The target was carbon monoxide dehydrogenase from Sulfolobus acidocaldarius.

Target sequence: MPQKLSGKFKVKDPAKAVQFASNYSNFISCIPTARDIKDKKFKLDATVGAMKVTVDGELIDYKITENGYVATVQIRGPGVTTTTTTKSTLNGDEVTWEAEYKNEGSMVAMLGNLLDTSVQTMMNQTAECIKNKLNS

Starting nanobody, numbered sequentially along its chain: QVQLVESGGGLVQPGGSLRLSCVASGFTVSDYVMNWFRQAPGKEREFVAGVLDRSDFTYYADSVKGRFTVSRDDAKNTVYLQMNSLKPEDTGVYYCKRKDLKTGSSLWGQGTQVTVSS

This is the structural model for those sequences.
């Protein structure tokens, strides 16, 4: 069963949101702890409960739309692969985003809700980074 | 009174080039976001390229980046789409669109057919 998360935020200058969406590097720059970025591939530090793990991330698809983007990110850790698809839409001065994610792998049952909390925290932190960049 | 008129479409072989024009009447193109969209038969309209209002900033769908160039000539009140290295997948009706970012309103042209076939 896919998991869902959404949110919205205001932007001072809608043109900046269009400009941000036009380059997928801007999206990647807001993924928490993303580093060693080589085009669409990167590393990050995932926190699951008390554990911190360095995992591999990749932006596997990015579609620019009239009023935003659709981004698909895959994060591969020990025994877990998380695939997230986020749709972001600008209407007037408001950005609305909606994401679905799926966790797969041998460790998913063991990690349980800790994994969902980790993924959802990372998504909200990404959205906050974007909001702050568009409103700075 | 306010309108957009596209032209320059046609039949072209794969690898060829076309330049589309969108002539605006009744408003100044630099005051609005100007976009190109396309629609293949049986598919929804999809974004191709755009240029921001009051700016020379351009942006592109991944499928056309590096091959297409959008531009605006304020003196002629016209937006262009230069399409190079055309592929059969680029076939469709190409529309010019005016978008007001503040209100979200849109004005569409009637479209021009582009067919890429060997």
């Amino acid at each position: 069963m896919p998991q869902k998360l959404s949110g919205k935020f205001k932007v001072k200058d809608p043109a900046k949101a269009v400009q941000f969406a036009s380059n997928y590097s801007n999206f990647i720059s807001c993924i928490p702890t993303a580093r060693d970025i080589k085009d669409k591939k990167f590393k990050l530090d995932a926190t699951v409960g008390a554990m911190k793990v360095t995992v591999d991330g990749e932006l596997i698809d990015y579609k620019i739309t009239e009023n935003g983007y659709v981004a698909t990110v895959q994060i591969r850790g020990p025994g877990v692969t998380t695939t997230t698809t986020t749709k972001s839409t600008l209407n007037g001065d408001e950005v609305t985003w909606e994401a679905e994610y799926k966790n797969e792998g041998s460790m998913v049952a063991m990690l349980g809700n800790l994994l969902d909390t980790s993924v959802q925290t990372m998504m909200n932190q990404t959205a906050e980074c974007i909001k702050n960049k568009l409103n700075s | 009174q306010v309108q957009l008129v596209e032209s320059g479409g046609g039949l072209v072989q794969p690898g060829g080039s076309l330049r589309l024009s969108c002539v605006a009447s009744g408003f100044t193109v630099s005051d609005y976001v100007m976009n190109w969209f396309r629609q293949a038969p049986g598919k929804e309209r999809e974004f191709v390229a755009g240029v921001l209002d009051r700016s020379d900033f351009t942006y592109y769908a991944d499928s056309v980046k590096g091959r297409f160039t959008v531009s605006r000539d304020d003196a002629k009140n016209t937006v262009y789409l230069q399409m190079n290295s055309l592929k059969p997948e680029d076939t469709g009706v190409y529309y010019c669109k005016r978008k007001d970012l503040k209100t979200g309103s849109s004005l569409w042209g009637q479209g021009t057919q582009v067919t890429v076939s060997s």

Every structure and binding outcome here was predicted by computation, not measured.

In round 1, the nanobody edit L52V lowered predicted affinity. In the starting design, the first parent, L52 of the CDR2 loop rested against V18 on a target helix. Valine is also hydrophobic but shorter, so it may have lacked the necessary reach, although the variant gave no reliable pose to confirm this.

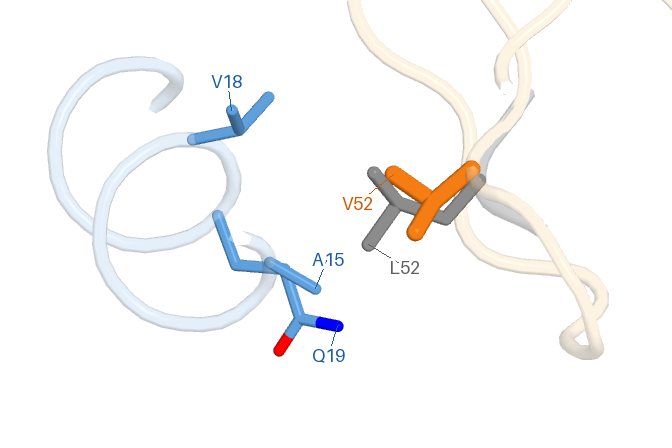
L52V beside target A15, V18 and Q19, with the old side chain gray, the new one orange and target residues blue. These views use one predicted model apiece and draw its polar contacts as dashes; the text goes by what most predictions agree on, which may be fewer bonds.

Round 2 tried L52Y, and the modelled interface deteriorated sharply. This variant could not be placed with confidence either. A plausible reading was that the bulky aromatic ring did not fit where leucine had met target V18.

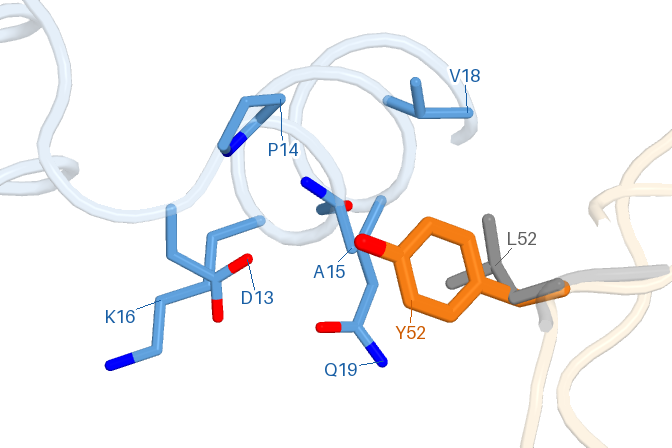
L52Y laid onto the parent's pose, near target residues including A15, V18 and Q19.

With L52Y+F57Y in round 3, the modelled interaction became much weaker than the parent's. F57, also in CDR2, had lain against target Q19 and S22, but the variant's contacts were uncertain. Since L52Y was already damaging alone, the pair revealed little about F57Y.

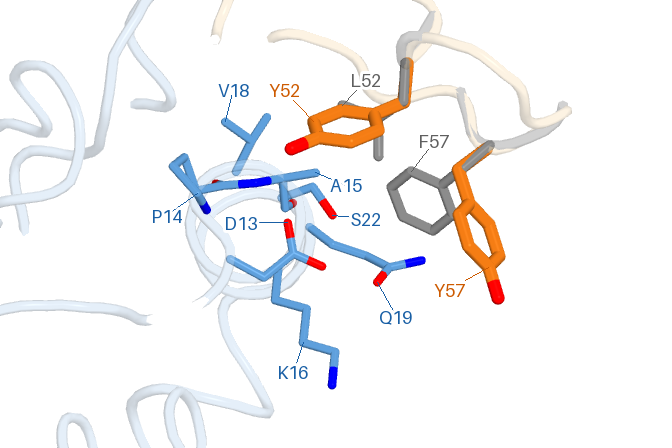
L52Y+F57Y laid onto the parent's pose, near target residues including V18, Q19 and S22.

Y59W, in round 4, left predicted affinity about the same. The CDR2 tyrosine had touched target V18 and S22, whereas tryptophan kept only V18, and the binder's L101 lost its own contact with that valine. The larger ring seemed to offer no net benefit, and the parent was retained.

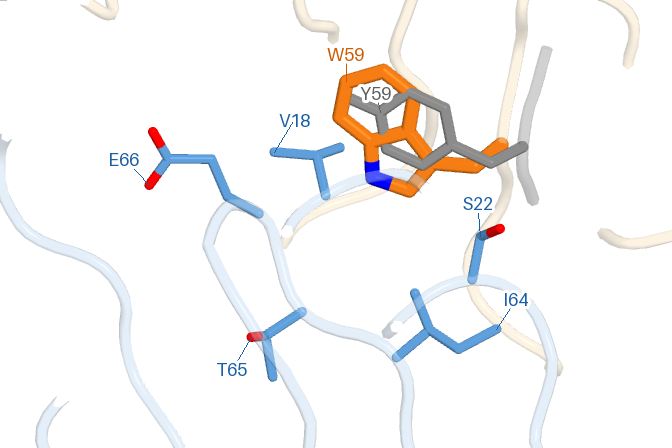
Y59W with target V18, S22, I64, T65 and E66.

Round 5 introduced K99R+L101H in CDR3, a pair expected to reduce affinity. In the parent, K99 only grazed target E66 and N67, while L101 nestled against target P14, A15 and V18. A polar histidine may have suited that nonpolar patch poorly, but no dependable pose emerged, and the effects of the edits could not be separated.

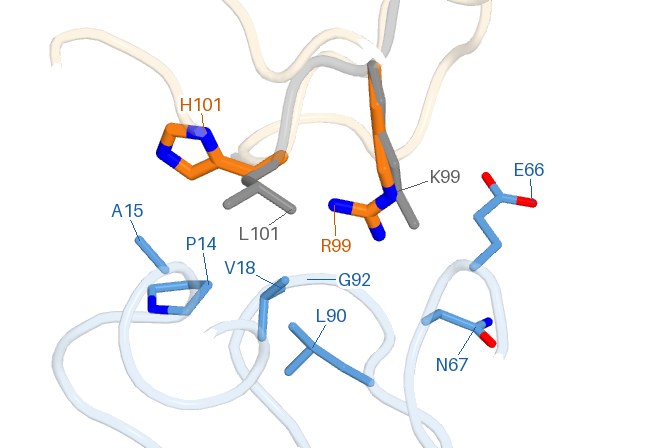
K99R+L101H laid onto the parent's pose, near target residues including P14, A15, V18, E66 and N67.

In round 6, D53E improved the modelled interface. The CDR2 aspartate had just brushed target A15, and the longer glutamate, which carries the same charge, made no consistent target contact. The contacts therefore did not explain the gain. This variant became the parent.

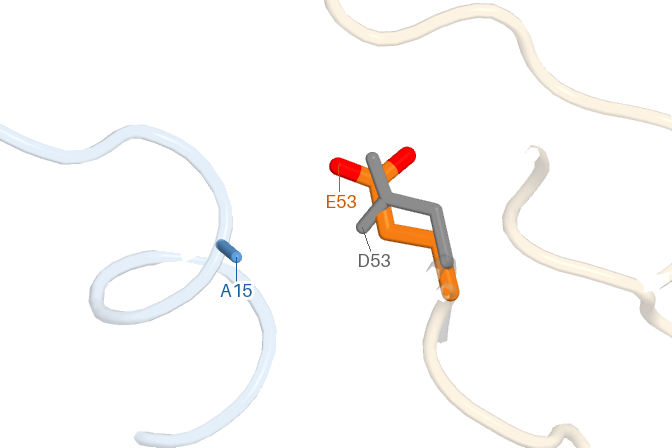
D53E near target A15.

Round 7 made K99R alone, and predicted affinity rose. In the current parent, K99 formed a hydrogen bond to target N67. Arginine lay against N67 and hydrogen-bonded to the target backbone at N67 and L90. Its broad guanidinium group can donate hydrogen bonds in several directions, which probably helped it bridge the target's loop and strand. The edit was kept, and it cast suspicion on L101H in round 5.

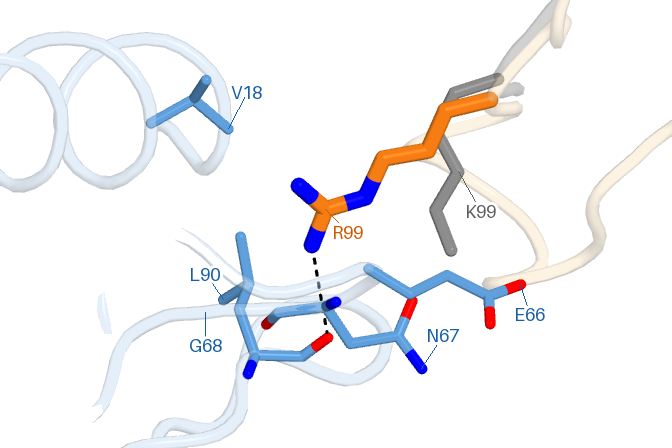
K99R with target V18, E66, N67, G68 and L90.

After Y59F+L101T in round 8, predicted affinity was far lower. F59 still met target S22, and T101 still met target P14 and A15, but both lost target V18. The binder's V33 picked up a contact with V18, and its R99 traded a backbone hydrogen bond at target N67 for one at E66. Poorer coverage of the nonpolar patch was a possible cause, though neither edit was tested alone.

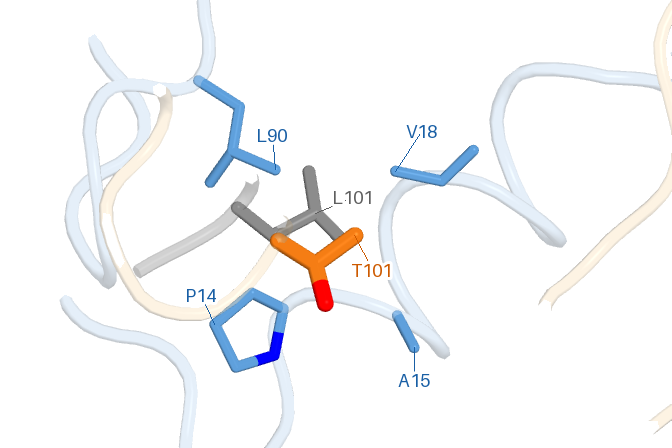
L101T with target P14, A15, V18 and L90.

Round 9 tested Y59T, which greatly weakened the modelled interaction. Without a trustworthy pose, the new contacts were unknown. The small, branched threonine presumably could not replace the broad ring that had covered target V18 and S22.

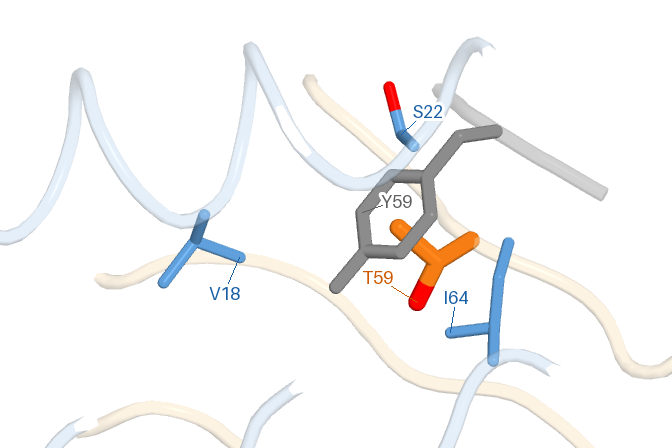
Y59T with target V18, S22 and I64.

L52Q followed in round 10, and the modelled interface deteriorated. The parent's leucine packed against target V18 and Q19, while glutamine instead hydrogen-bonded to the backbone of target A15. A polar group must shed water to enter an interface, and here the new bond apparently did not repay that cost and the lost packing.

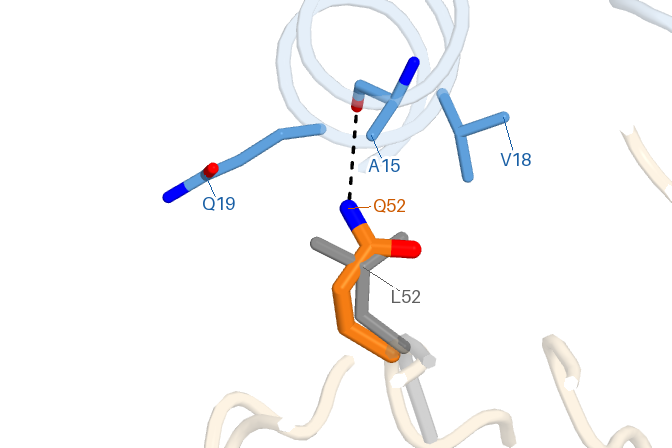
L52Q with target A15, V18 and Q19.

Round 11 applied L52V to the parent carrying D53E+K99R, and predicted affinity fell steeply. Valine only skimmed target A15, V18 and Q19, where leucine had sat against the latter two. This supported the idea that hydrophobic character was not enough without sufficient length.

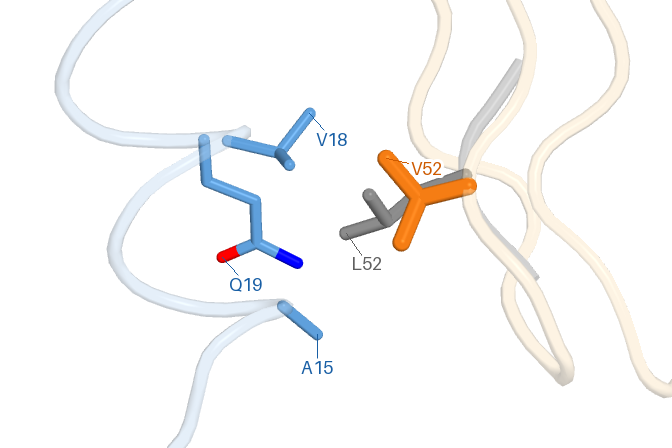
L52V with target A15, V18 and Q19.

The edit in round 12, F57L, was expected to reduce affinity. Leucine preserved the contact with target Q19, but the binder's Y59 lost its contact with target V18. The flat ring at position 57 may have fitted the helix better or helped position its neighbours.

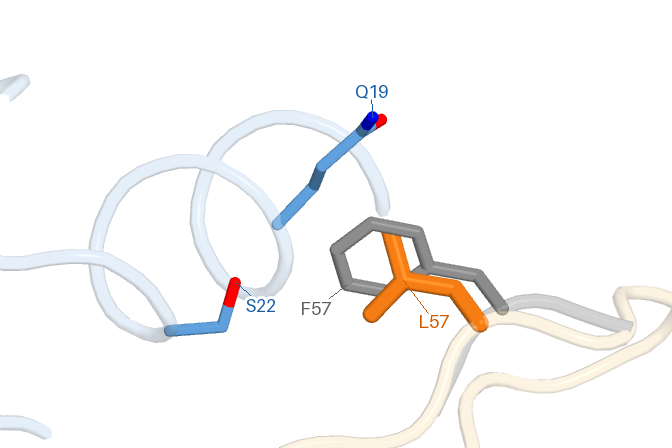
F57L with target Q19 and S22.

In round 13, R99Y caused a large deterioration of the modelled interface. The variant had no well-defined placement on the target. Tyrosine lacks arginine's charge, flexibility and array of donors, so it probably could not reproduce the hydrogen bonds to the backbone of target N67 and L90. The parent remained the design from round 7.

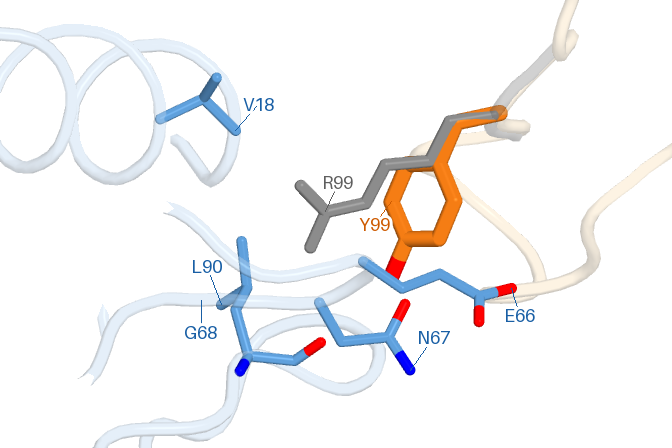
R99Y with target V18, E66, N67, G68 and L90.

Round 14 brought S106N, and the modelled interaction got stronger. The CDR3 serine had hydrogen-bonded to target E66. Asparagine bonded to both E66 and N67 and also leaned against E66, suggesting that its longer amide side chain matched this polar target loop better. Although the binder's Y59 lost contact with target V18, the edit was carried forward.

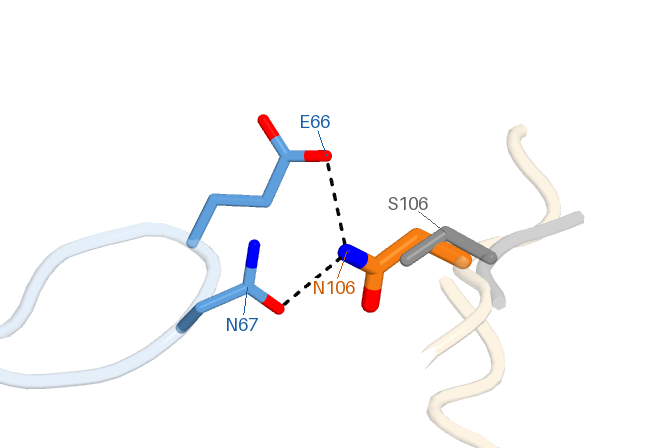
S106N with target E66 and N67.

When L52V was made on this parent in round 15, predicted affinity was much lower. Valine reached target Q19 but not V18. Elsewhere, binder Y59 regained V18 and R99 added a hydrogen bond to target N67, while N106 stopped packing against target E66. The new contacts evidently did not compensate, and leucine had now outperformed valine in three different parents.

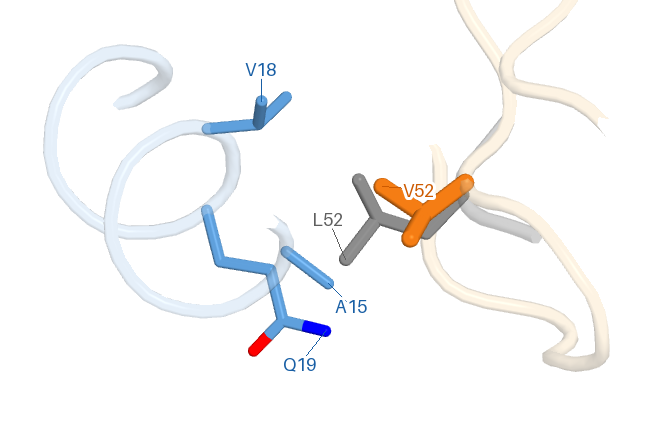
L52V with target A15, V18 and Q19.

Round 16 combined F57Y+Y59F, and the modelled interface improved. Y57 stayed against target Q19 and gained a hydrogen bond to target S22, while F59 preserved the tyrosine's contacts with target S22 and I64. Binder K97 also gained packing against target E66, though R99 lost its bond to the backbone of target L90. A hydroxyl may have been more useful at position 57 than at 59, but the credit belonged to the pair, and both edits were kept. Their success together suggested, without proving it, that L101T had been the main liability in round 8.

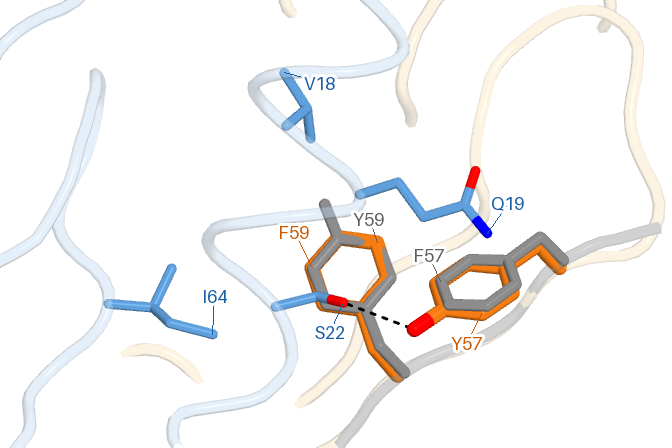
F57Y+Y59F with target V18, Q19, S22 and I64.

That variant was the best design overall, carrying D53E+F57Y+Y59F+K99R+S106N. Its interface was modelled with confidence, and its predicted affinity was far higher than that of the starting nanobody.

Final sequence: QVQLVESGGGLVQPGGSLRLSCVASGFTVSDYVMNWFRQAPGKEREFVAGVLERSDYTFYADSVKGRFTVSRDDAKNTVYLQMNSLKPEDTGVYYCKRRDLKTGSNLWGQGTQVTVSS

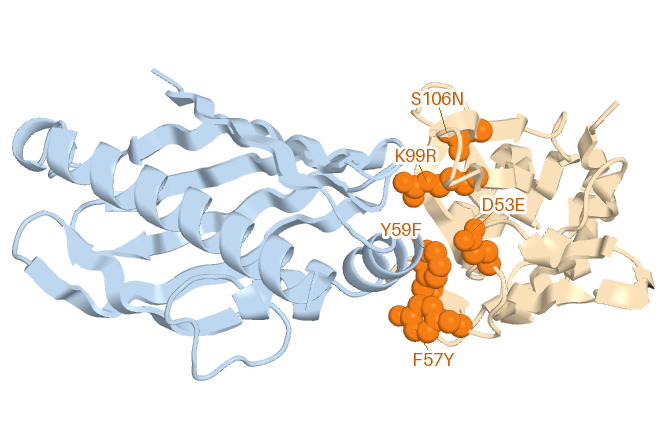
The final complex, with the target pale blue, the binder pale orange and side chains that differ from the start as orange spheres.

Against the target's helix, the predictions favored well-fitted nonpolar and aromatic side chains. Binder position 52 did best as leucine, reaching target V18 and Q19, and L101 covered target P14, A15 and V18. Rings were preferred at binder positions 57 and 59, with the best pair placing tyrosine by target Q19 and S22 and phenylalanine by S22 and I64. Glutamate was favored at binder position 53 for unclear reasons, though it touched target A15 in the final model.

At the target's E66 and N67 loop, the predictions favored hydrogen-bond donors with enough reach: arginine at binder position 99 and asparagine at 106, alongside the unedited K97. The framework contributed too, although its preferences went untested. Binder F37 met target T65 and E66, F47 met target I64, W108 met target E66, and D62 formed a salt bridge with target K40.

The predictions argued against valine, tyrosine or glutamine at binder position 52, against giving up the ring at 57 or 59, and against tyrosine at 99. Polar replacements for L101 also looked unfavorable, though that evidence came only from paired edits.